# Side-chain changes in a nanobody designed against a bacterial short-chain dehydrogenase/reductase

Target, bacterial short-chain dehydrogenase/reductase SDR (possibly a single domain): MSINVTGKVIVITGASSGLGDATARHLAAQGARVVLGAWRLERIEAVAEAIRADGGEALALKTDVTRADQVKALVRLAVDSFGRVDVMINNAGLMPHSPLVRPTRQEL

Starting nanobody, numbered sequentially rather than by an antibody scheme: EVQLVESGGGLVQAGGSLRLSCVASGIDYDLYVMAWYRQPPGNERDWVATISGEVKYYADSVKGRFTVSRDNAKNTLYLQMNSLEPEDTATYYCWDPTSAIWGQGTLVTVSS

The two are predicted to dock like this:
């Protein structure tokens, strides 16, 4: 298998949307541990509970993605609870392109 | 505004037990995710435990000795610490990741 997400820790913002929901469930079914961030906590907790009911691992945190401190708290939760963050998915798709989690040419 | 107040710290001999409390106030309390951290003297703050709903995660160093729990009716998070060791000496903090708020800390000193 050329794609292996088993044991990967994936942070998903906008996870209460239909696309974010479907992405979270799909990745968890492939063995990923998912950390879900969105403003509507009840919706992302329902996704997390469904993932756990299927034997997966998930955490959900109410997150205003326009607030850098809350996005940092989401990442911190993932690192502390699951030990790492491998991928961050912004609410619009499956592309891991957030510059906040990539140690590229961004110096802060 | 959310405020978190830890209590229950103190001096205890190795092998002893303590129960820490963290009372939240100031807003609609969101208990879906809460965490305990500790900062040993002269060291960085270390993660201890996370509770999300009924799911609990622990740092390897405390697994089997510490139990995180909560009482939603009292807006209170607990950390039951058993079989304490001198290495558990630290200021213990609760953390609400939703509001990004920390408590003021409660000191636990474990003497040998």
């Amino acid at each position: 298998m050329s794609i292996n997400v088993t044991g990967k820790v994936i942070v998903i913002t906008g996870a209460s949307s239909g696309l974010g929901d479907a992405t979270a469930r799909h990745l968890a079914a492939q063995g990923a541990r998912v950390v879900l961030g969105a403003w509507r906590l009840e919706r992302i907790e329902a996704v997390a509970e469904a993932i756990r009911a299927d034997g997966g691992e998930a955490l959900a945190l109410k997150t205003d993605v326009t607030r850098a401190d809350q996005v940092k708290a989401l990442v911190r939760l993932a690192v502390d609870s699951f030990g790492r963050v491998d991928v961050m998915i912004n609410n619009a798709g499956l592309m891991p392109h957030s510059p906040l989690v990539r140690p590229t040419r961004q110096e802060l | 505004e959310v405020q978190l107040v830890e209590s229950g710290g103190g001096l205890v001999q190795a092998g002893g037990s303590l129960r820490l409390s963290c009372v939240a106030s100031g807003i609609d309390y969101d208990l879906y995710v809460m965490a305990w951290y500790r900062q040993p003297p002269g060291n960085e703050r270390d993660w201890v435990a996370t509770i999300s709903g009924e799911v609990k995660y622990y740092a390897d160093s405390v697994k089997g000795r510490f139990t995180v729990s909560r009482d939603n009716a009292k807006n209170t998070l607990y950390l039951q610490m058993n079989s304490l060791e001198p290495e558990d000496t630290a200021t213990y903090y609760c953390w609400d990741p939703t509001s990004a708020i920390w408590g003021q800390g409660t000191l636990v000193t474990v003497s040998s």

All structures and effects on binding described here were computed by a prediction model, and none was measured in the laboratory.

## Step 1. Thr98Ile

Thr98Ile probably impaired binding. In the starting design, which served as the first parent, Thr98 of the binder's CDR3 loop lay against target Lys62. Isoleucine kept the branched shape but replaced the hydroxyl with a larger, nonpolar group, possibly a poorer neighbor for lysine. The variant could not be placed reliably on the target, and the parent was kept.

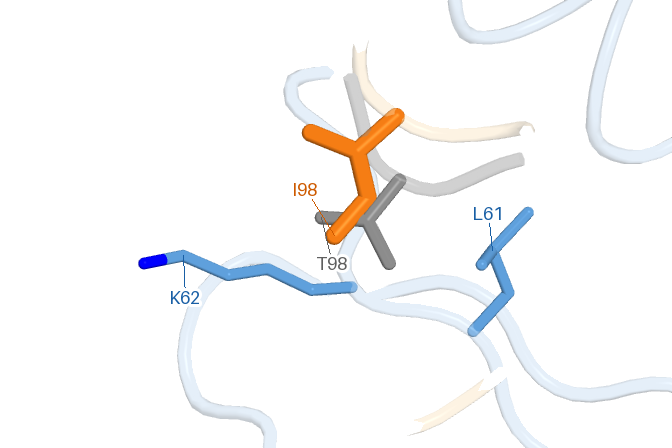
Thr98Ile near target Leu61 and Lys62, with the old side chain in gray, the new one in orange and target residues in blue. The close-ups each come from a single predicted structure, whose polar contacts are dashed; the description keeps to bonds found in a majority of the models.

## Step 2. Ser52Asp + Tyr57Glu

The predicted affinity of Ser52Asp + Tyr57Glu came out behind the parent's. In CDR2, Ser52 had grazed target Arg52 and Leu59, while Tyr57 had rested on target Leu59 and Phe82. Replacing an aromatic ring with a charge beside these hydrophobic residues may have been costly, but the variant had no dependable pose and neither change was isolated. Both were dropped.

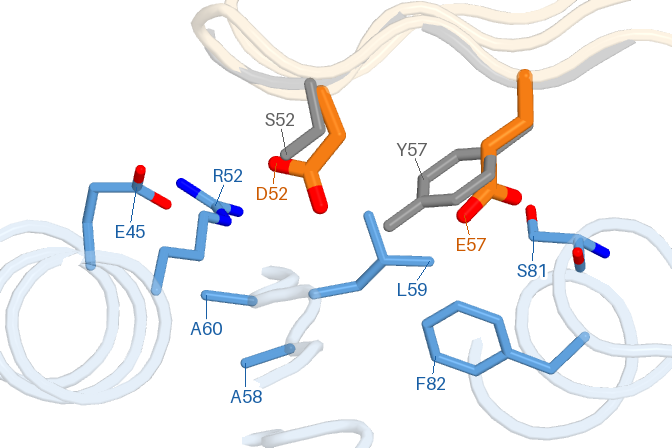
Ser52Asp + Tyr57Glu laid onto the parent's pose, near target Arg52, Leu59 and Phe82.

## Step 3. Asp30Met

Modelling Asp30Met suggested poorer binding to the target. Asp30, in CDR1, had made only marginal contact with target Leu41. Methionine might in principle have offered that leucine a nonpolar partner, but no trustworthy binding arrangement emerged. The parent's contacts did not explain the loss, and Asp30 stayed.

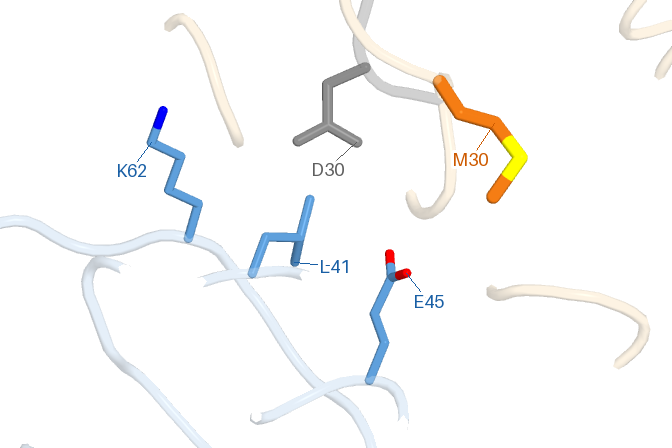
Asp30Met near target Leu41, Glu45 and Lys62.

## Step 4. Tyr57Trp

Tyr57Trp probably weakened binding. Tryptophan preserved the aromatic character with which binder Tyr57 had covered target Leu59 and Phe82, yet the variant's position on the target was uncertain. The larger ring system may have fitted this patch less well, or the tyrosine hydroxyl may have mattered. The change was discarded.

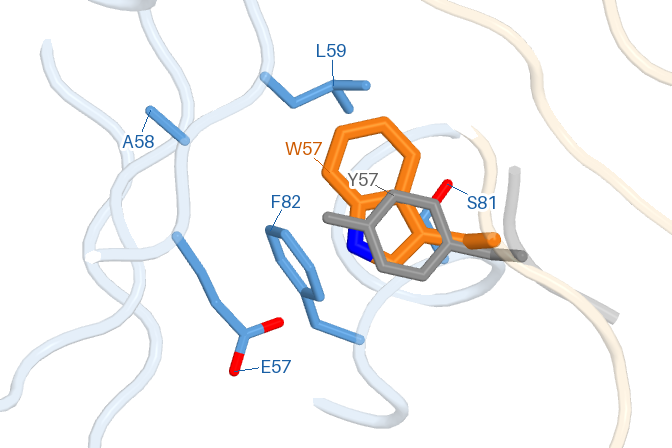
Tyr57Trp near target Glu57, Leu59, Ser81 and Phe82.

## Step 5. Thr50Tyr

Set against the parent, the Thr50Tyr variant fell behind in computed affinity. Thr50, in CDR2, had formed a hydrogen bond with Ser81 on a target helix. Tyrosine also carries a hydroxyl, but much farther from the backbone, so it was unlikely to reproduce that bond. No reliable complex was obtained, and threonine was retained.

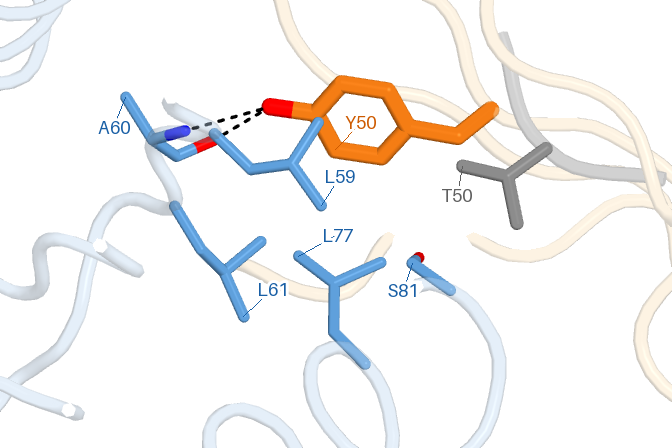
Thr50Tyr near target Leu59, Leu77 and Ser81.

## Step 6. Val33Leu

The prediction for Val33Leu pointed to poorer binding. Val33, in CDR1, had made a hydrophobic contact with target Leu77. Leucine is similarly nonpolar but longer and differently branched, and may have crowded a site that valine already filled. The model found no convincing pose to confirm this, and the parent stood.

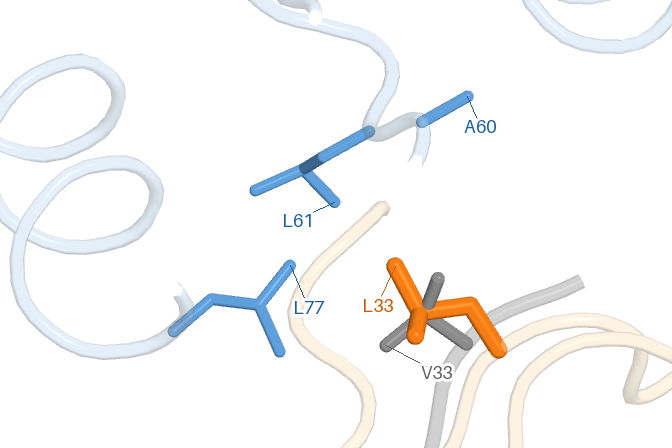
Val33Leu near target Ala60, Leu61 and Leu77.

## Step 7. Pro97Leu

Pro97Leu probably impaired binding. Pro97, in CDR3, had sat against Leu61 on a target strand. Proline supplies a compact nonpolar surface and also restrains the backbone, so leucine may have loosened the loop while adding bulk. The variant's placement was unresolved, and the change was not kept.

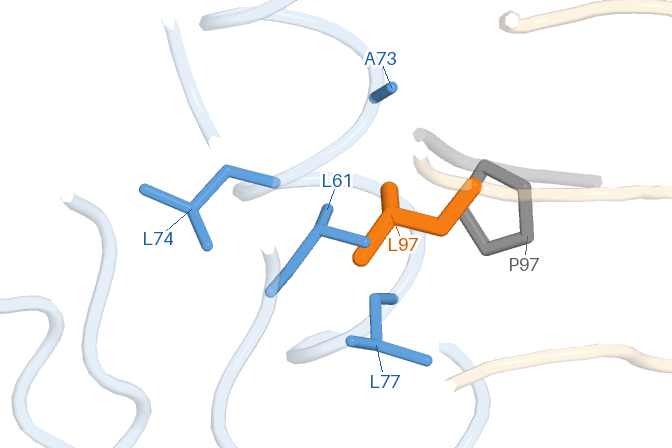
Pro97Leu laid onto the parent's pose, near target Leu61, Ala73 and Leu77.

## Step 8. Thr50Arg + Ser52Val

The modelled affinity of Thr50Arg + Ser52Val trailed that of the parent. The changes removed the binder hydroxyl that had bonded to target Ser81 and the one that had lain loosely near target Arg52 and Leu59. A long, charged residue at position 50 was a plausible liability, given step 5, but its effect could not be separated from the valine's. No credible pose was found, and neither change was carried forward.

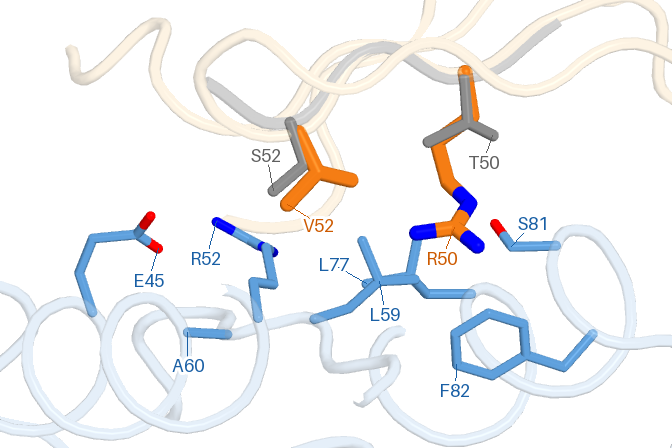
Thr50Arg + Ser52Val laid onto the parent's pose, near target Arg52, Leu59 and Ser81.

## Step 9. Ala100Leu

Modelling Ala100Leu suggested much better binding to the target. Ala100, in CDR3, had scarcely reached Asp69 on a target helix, whereas leucine settled against it. Because leucine cannot pair with a charge, the gain presumably came from a closer fit and more buried surface. This variant became the parent.

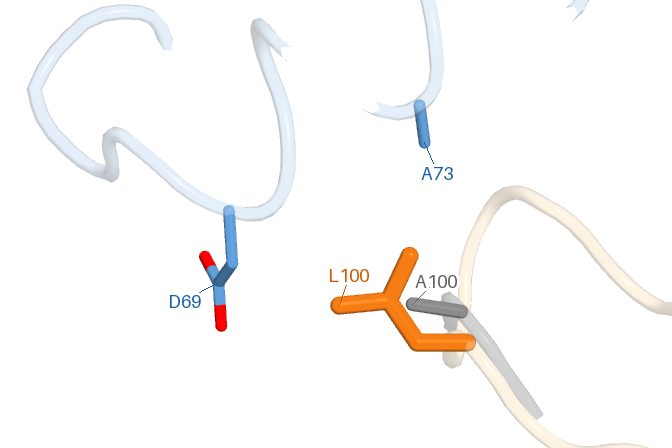
Ala100Leu near target Asp69 and Ala73.

## Step 10. Tyr32His + Leu100Phe

Tyr32His + Leu100Phe probably impaired binding severely. In CDR1, Tyr32 had lain against target Glu45 and hydrogen-bonded to target Arg52, while histidine contacted target Leu41 instead. Phe100 exchanged leucine's contact with target Asp69 for contacts with Gln70 and Ala73.

Binder Asp30 also moved away from target Leu41 and Glu45, and framework Trp102 lost target Arg76. The disturbance thus involved both loops and could not be assigned to either change alone. Both were rejected.

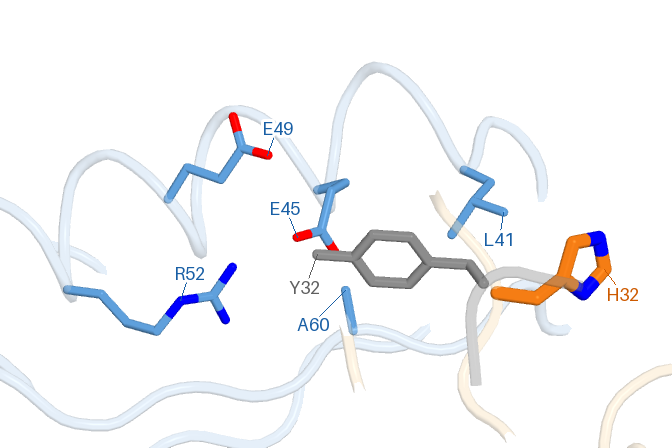
Tyr32His near target Leu41, Glu45 and Arg52.

## Step 11. Asp30Gln

The predicted affinity of the Asp30Gln variant came out about even with the parent's. In this parent, binder Asp30 touched target Leu41 but also lay close to the like charge of target Glu45. Glutamine removed the charge and made no persistent contact with the target. Relief of the repulsion may have offset the lost contact, or both may have been minor. The parent was unchanged.

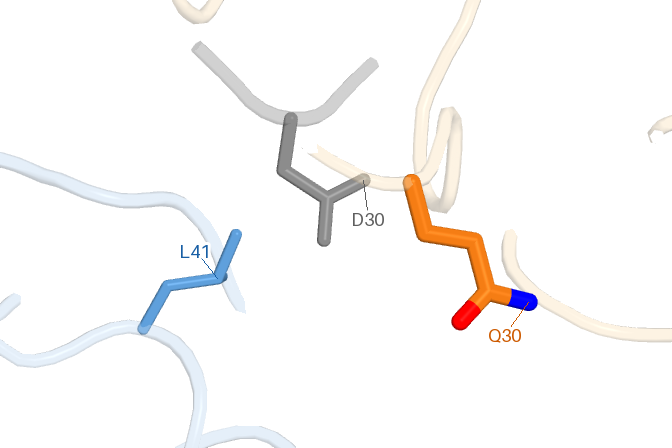
Asp30Gln near target Leu41.

## Step 12. Leu100Tyr

The calculation for Leu100Tyr suggested much poorer binding. Binder Leu100 had fitted against target Asp69, and although a tyrosine hydroxyl can bond to a carboxylate, the variant had no well-defined pose. Together with steps 9 and 10, this implied that alanine underfilled the site and that an aromatic ring was too large or too rigid for it. Leu100 was retained.

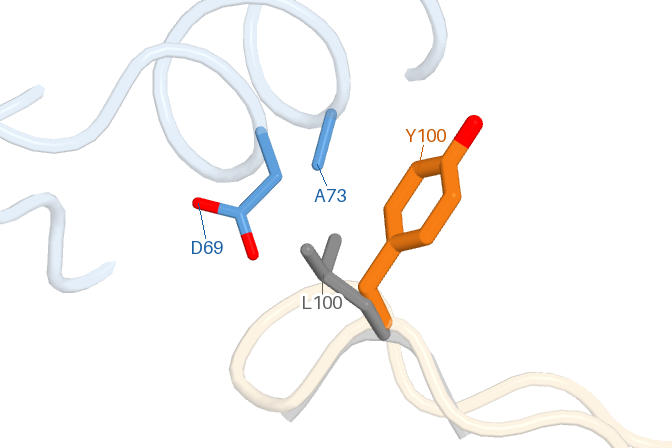
Leu100Tyr near target Asp69 and Ala73.

## Step 13. Tyr32Phe

Tyr32Phe probably made little difference to binding. Phenylalanine preserved the ring's contact with target Glu45 but, lacking a hydroxyl, gave up the hydrogen bond to target Arg52. Binder Ser52 also lost its bond to that arginine, and binder Asp30 lost contact with target Leu41. These interactions therefore appeared to contribute little overall. With no gain predicted, Tyr32 stayed.

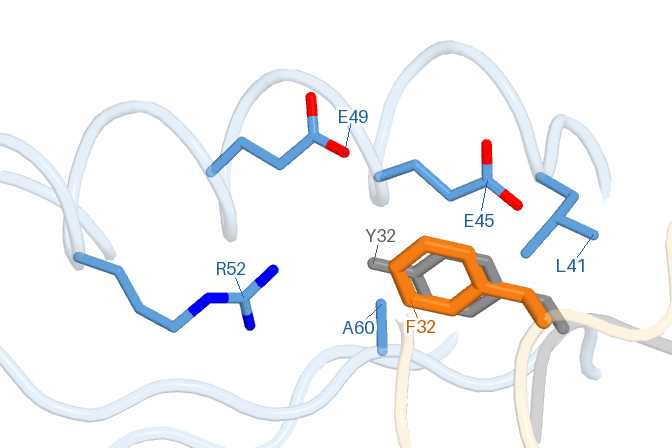
Tyr32Phe near target Leu41, Glu45 and Arg52.

## Step 14. Val55Ala + Thr98Ala

Set against the parent, Val55Ala + Thr98Ala came out ahead in predicted affinity. In CDR2, Ala55 maintained the contact that valine had made with target Arg52. In CDR3, Thr98 had by then only skimmed target Leu61 and Lys62, and Ala98 did the same while also brushing Gln70.

Trimming these branched side chains may have let the loops settle more easily, but the contacts offered no clear explanation and neither change could be credited alone. Both entered the new parent.

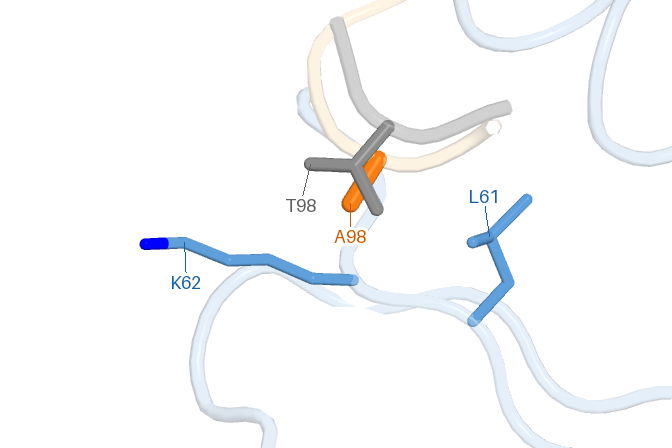
Thr98Ala near target Leu61 and Lys62.

## Step 15. Ser52Gln

Modelling Ser52Gln suggested much better binding to the target. Binder Ser52 had been hydrogen-bonded to target Arg52. The longer glutamine instead reached target Ala60, lying against it and forming a hydrogen bond with its backbone. An amide is well suited to the backbone groups of a strand, which make a more rigid partner than an arginine side chain.

CDR1 rearranged as well. Binder Leu31 gained contacts with target Leu41, Glu42 and Glu45, and binder Asp30 no longer lay near the like charge of Glu45. Binder Tyr32 gave up its contact with target Glu45 and a hydrogen bond to Glu49. The gain may have reflected both the new backbone bond and this reseating. The variant became the parent.

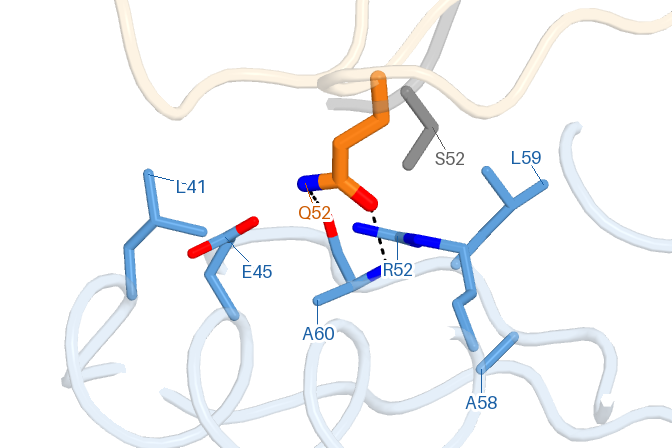
Ser52Gln near target Arg52, Leu59 and Ala60.

## Step 16. Thr50Leu

Thr50Leu probably weakened binding substantially. Binder Thr50 had contacted target Leu59 and Ser81 and hydrogen-bonded to the latter, while leucine met target Leu77 instead. Binder Leu31 also lost target Glu45, binder Val33 lost target Leu61, and binder Tyr57 lost its hydrogen bond to target Glu57.

A new hydrophobic contact was apparently poor compensation. As in steps 5 and 8, the position seemed to need a short side chain with a well-placed hydroxyl, and Thr50 was kept.

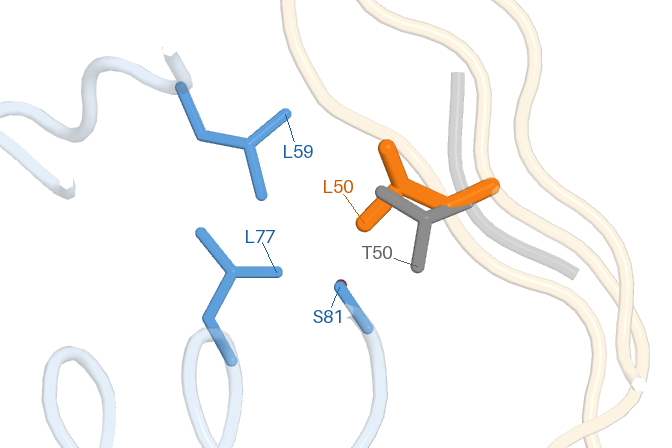
Thr50Leu near target Leu59, Leu77 and Ser81.

## Step 17. Tyr32Asn + Pro97Ile

The computed affinity of Tyr32Asn + Pro97Ile fell far behind the parent's. Binder Tyr32 had come to rest against target Leu41 and Lys62, whereas the smaller asparagine only grazed Leu41. Ile97 preserved proline's contact with target Leu61, but binder Thr50 lost target Leu59 and binder Trp95 lost target Ala73. The missing aromatic surface, a less constrained CDR3, or both could have been responsible. The pair was discarded.

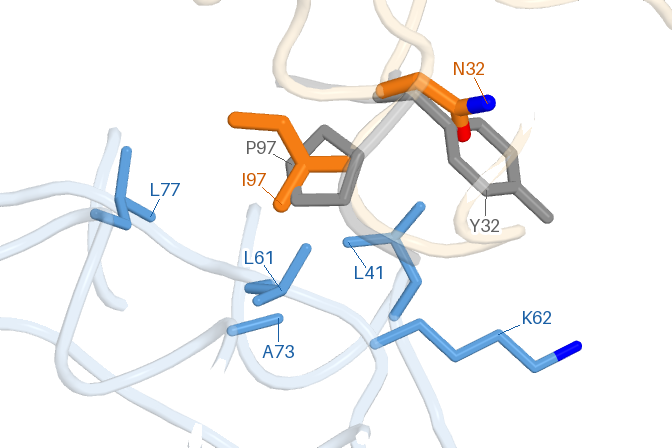
Tyr32Asn + Pro97Ile near target Leu41, Leu61 and Lys62.

## Step 18. Ala98Tyr

The prediction for Ala98Tyr indicated poorer binding. Binder Ala98 had been in only light contact with target Leu61, Lys62 and Gln70, and tyrosine pressed more fully against the last two. Added contact therefore did not bring a better prediction. As with isoleucine in step 1, extra bulk seemed unsuited to this position, although the contacts did not show why. Ala98 remained.

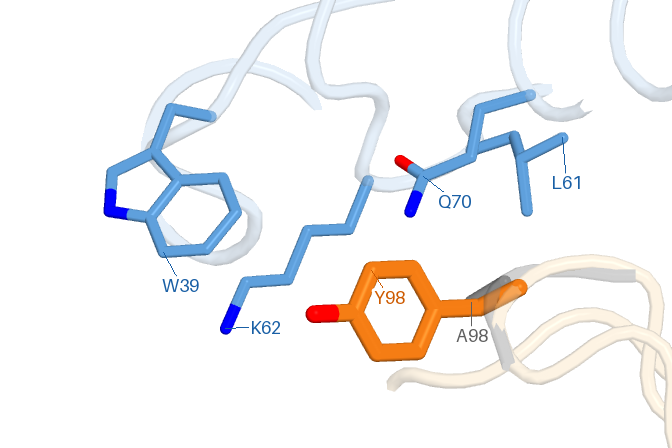
Ala98Tyr near target Leu61, Lys62 and Gln70.

## Step 19. Leu31Gly + Ala98Leu

Leu31Gly + Ala98Leu probably impaired binding severely. Glycine kept none of the contacts that binder Leu31 had made with target Leu41, Glu42 and Glu45. The nanobody shifted on the target, and Leu98 met target Lys72 and Val75, leaving alanine's former neighbors. Binder Val33 lost target Leu61, and binder Tyr57 lost both target Ser81 and its hydrogen bond to target Glu57.

Either the removal of a CDR1 anchor or the added bulk in CDR3 could have displaced the binder. Neither change was kept.

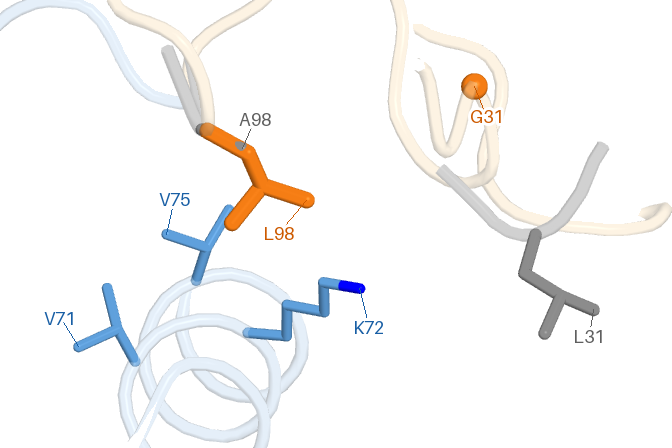
Leu31Gly + Ala98Leu, with the parent binder laid onto the new pose, near target Val71, Lys72 and Val75.

## Final design and target preferences

The best design overall was the variant from step 15, carrying Ser52Gln + Val55Ala + Thr98Ala + Ala100Leu. It was predicted to bind far better than the starting nanobody, and its interface was modelled with confidence.

Final sequence: EVQLVESGGGLVQAGGSLRLSCVASGIDYDLYVMAWYRQPPGNERDWVATIQGEAKYYADSVKGRFTVSRDNAKNTLYLQMNSLEPEDTATYYCWDPASLIWGQGTLVTVSS

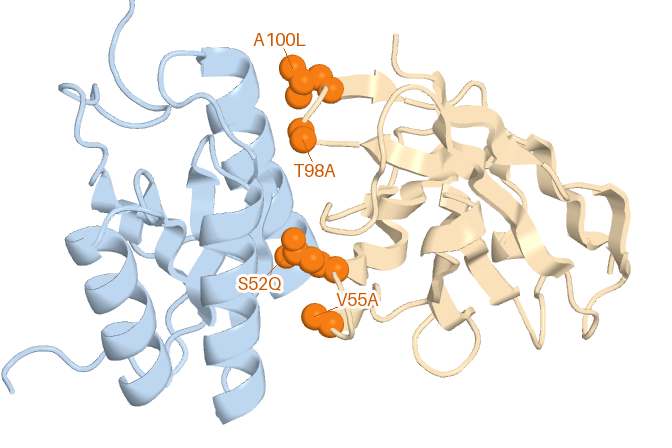
The whole final complex, with the target in pale blue, the binder in pale orange and the side chains that differ from the start as orange spheres.

The predictions favored a binder that covered the target's strand at Glu57–Lys62 and the helices beside it. Along the strand, they favored a glutamine at binder position 52 to reach the backbone of target Ala60. They also favored Tyr57 over target Leu59 and Phe82, with a hydrogen bond to target Glu57, and the compact Val33 and Pro97 against target Leu61.

On the helix spanning target Asp69–Phe82, the preferred partners were a medium-sized aliphatic residue, Leu100, against Asp69 and a short hydroxyl-bearing one, Thr50, at Ser81. Binder Tyr37 hydrogen-bonded to target Arg76 and Asp80, supported by binder Trp47, Trp95 and Trp102 along the same helix. These four residues were never varied, so their importance was inferred from contacts alone.

Near target Leu41, the favored design presented Leu31 and an aromatic ring at position 32, although Leu31 and that ring were replaced only alongside other changes. The ring's hydroxyl and the charge at binder position 30 seemed dispensable in the parent in which they were tested. Small residues were favored at binder positions 55 and 98, with the benefit shown only for the pair.

The predictions argued against larger side chains at binder positions 33, 50, 57, 97 and 98, methionine at 30, and an aromatic ring at 100. Added length was favored where it reached a specific partner, as at positions 52 and 100, while most other enlargements lowered the predicted affinity.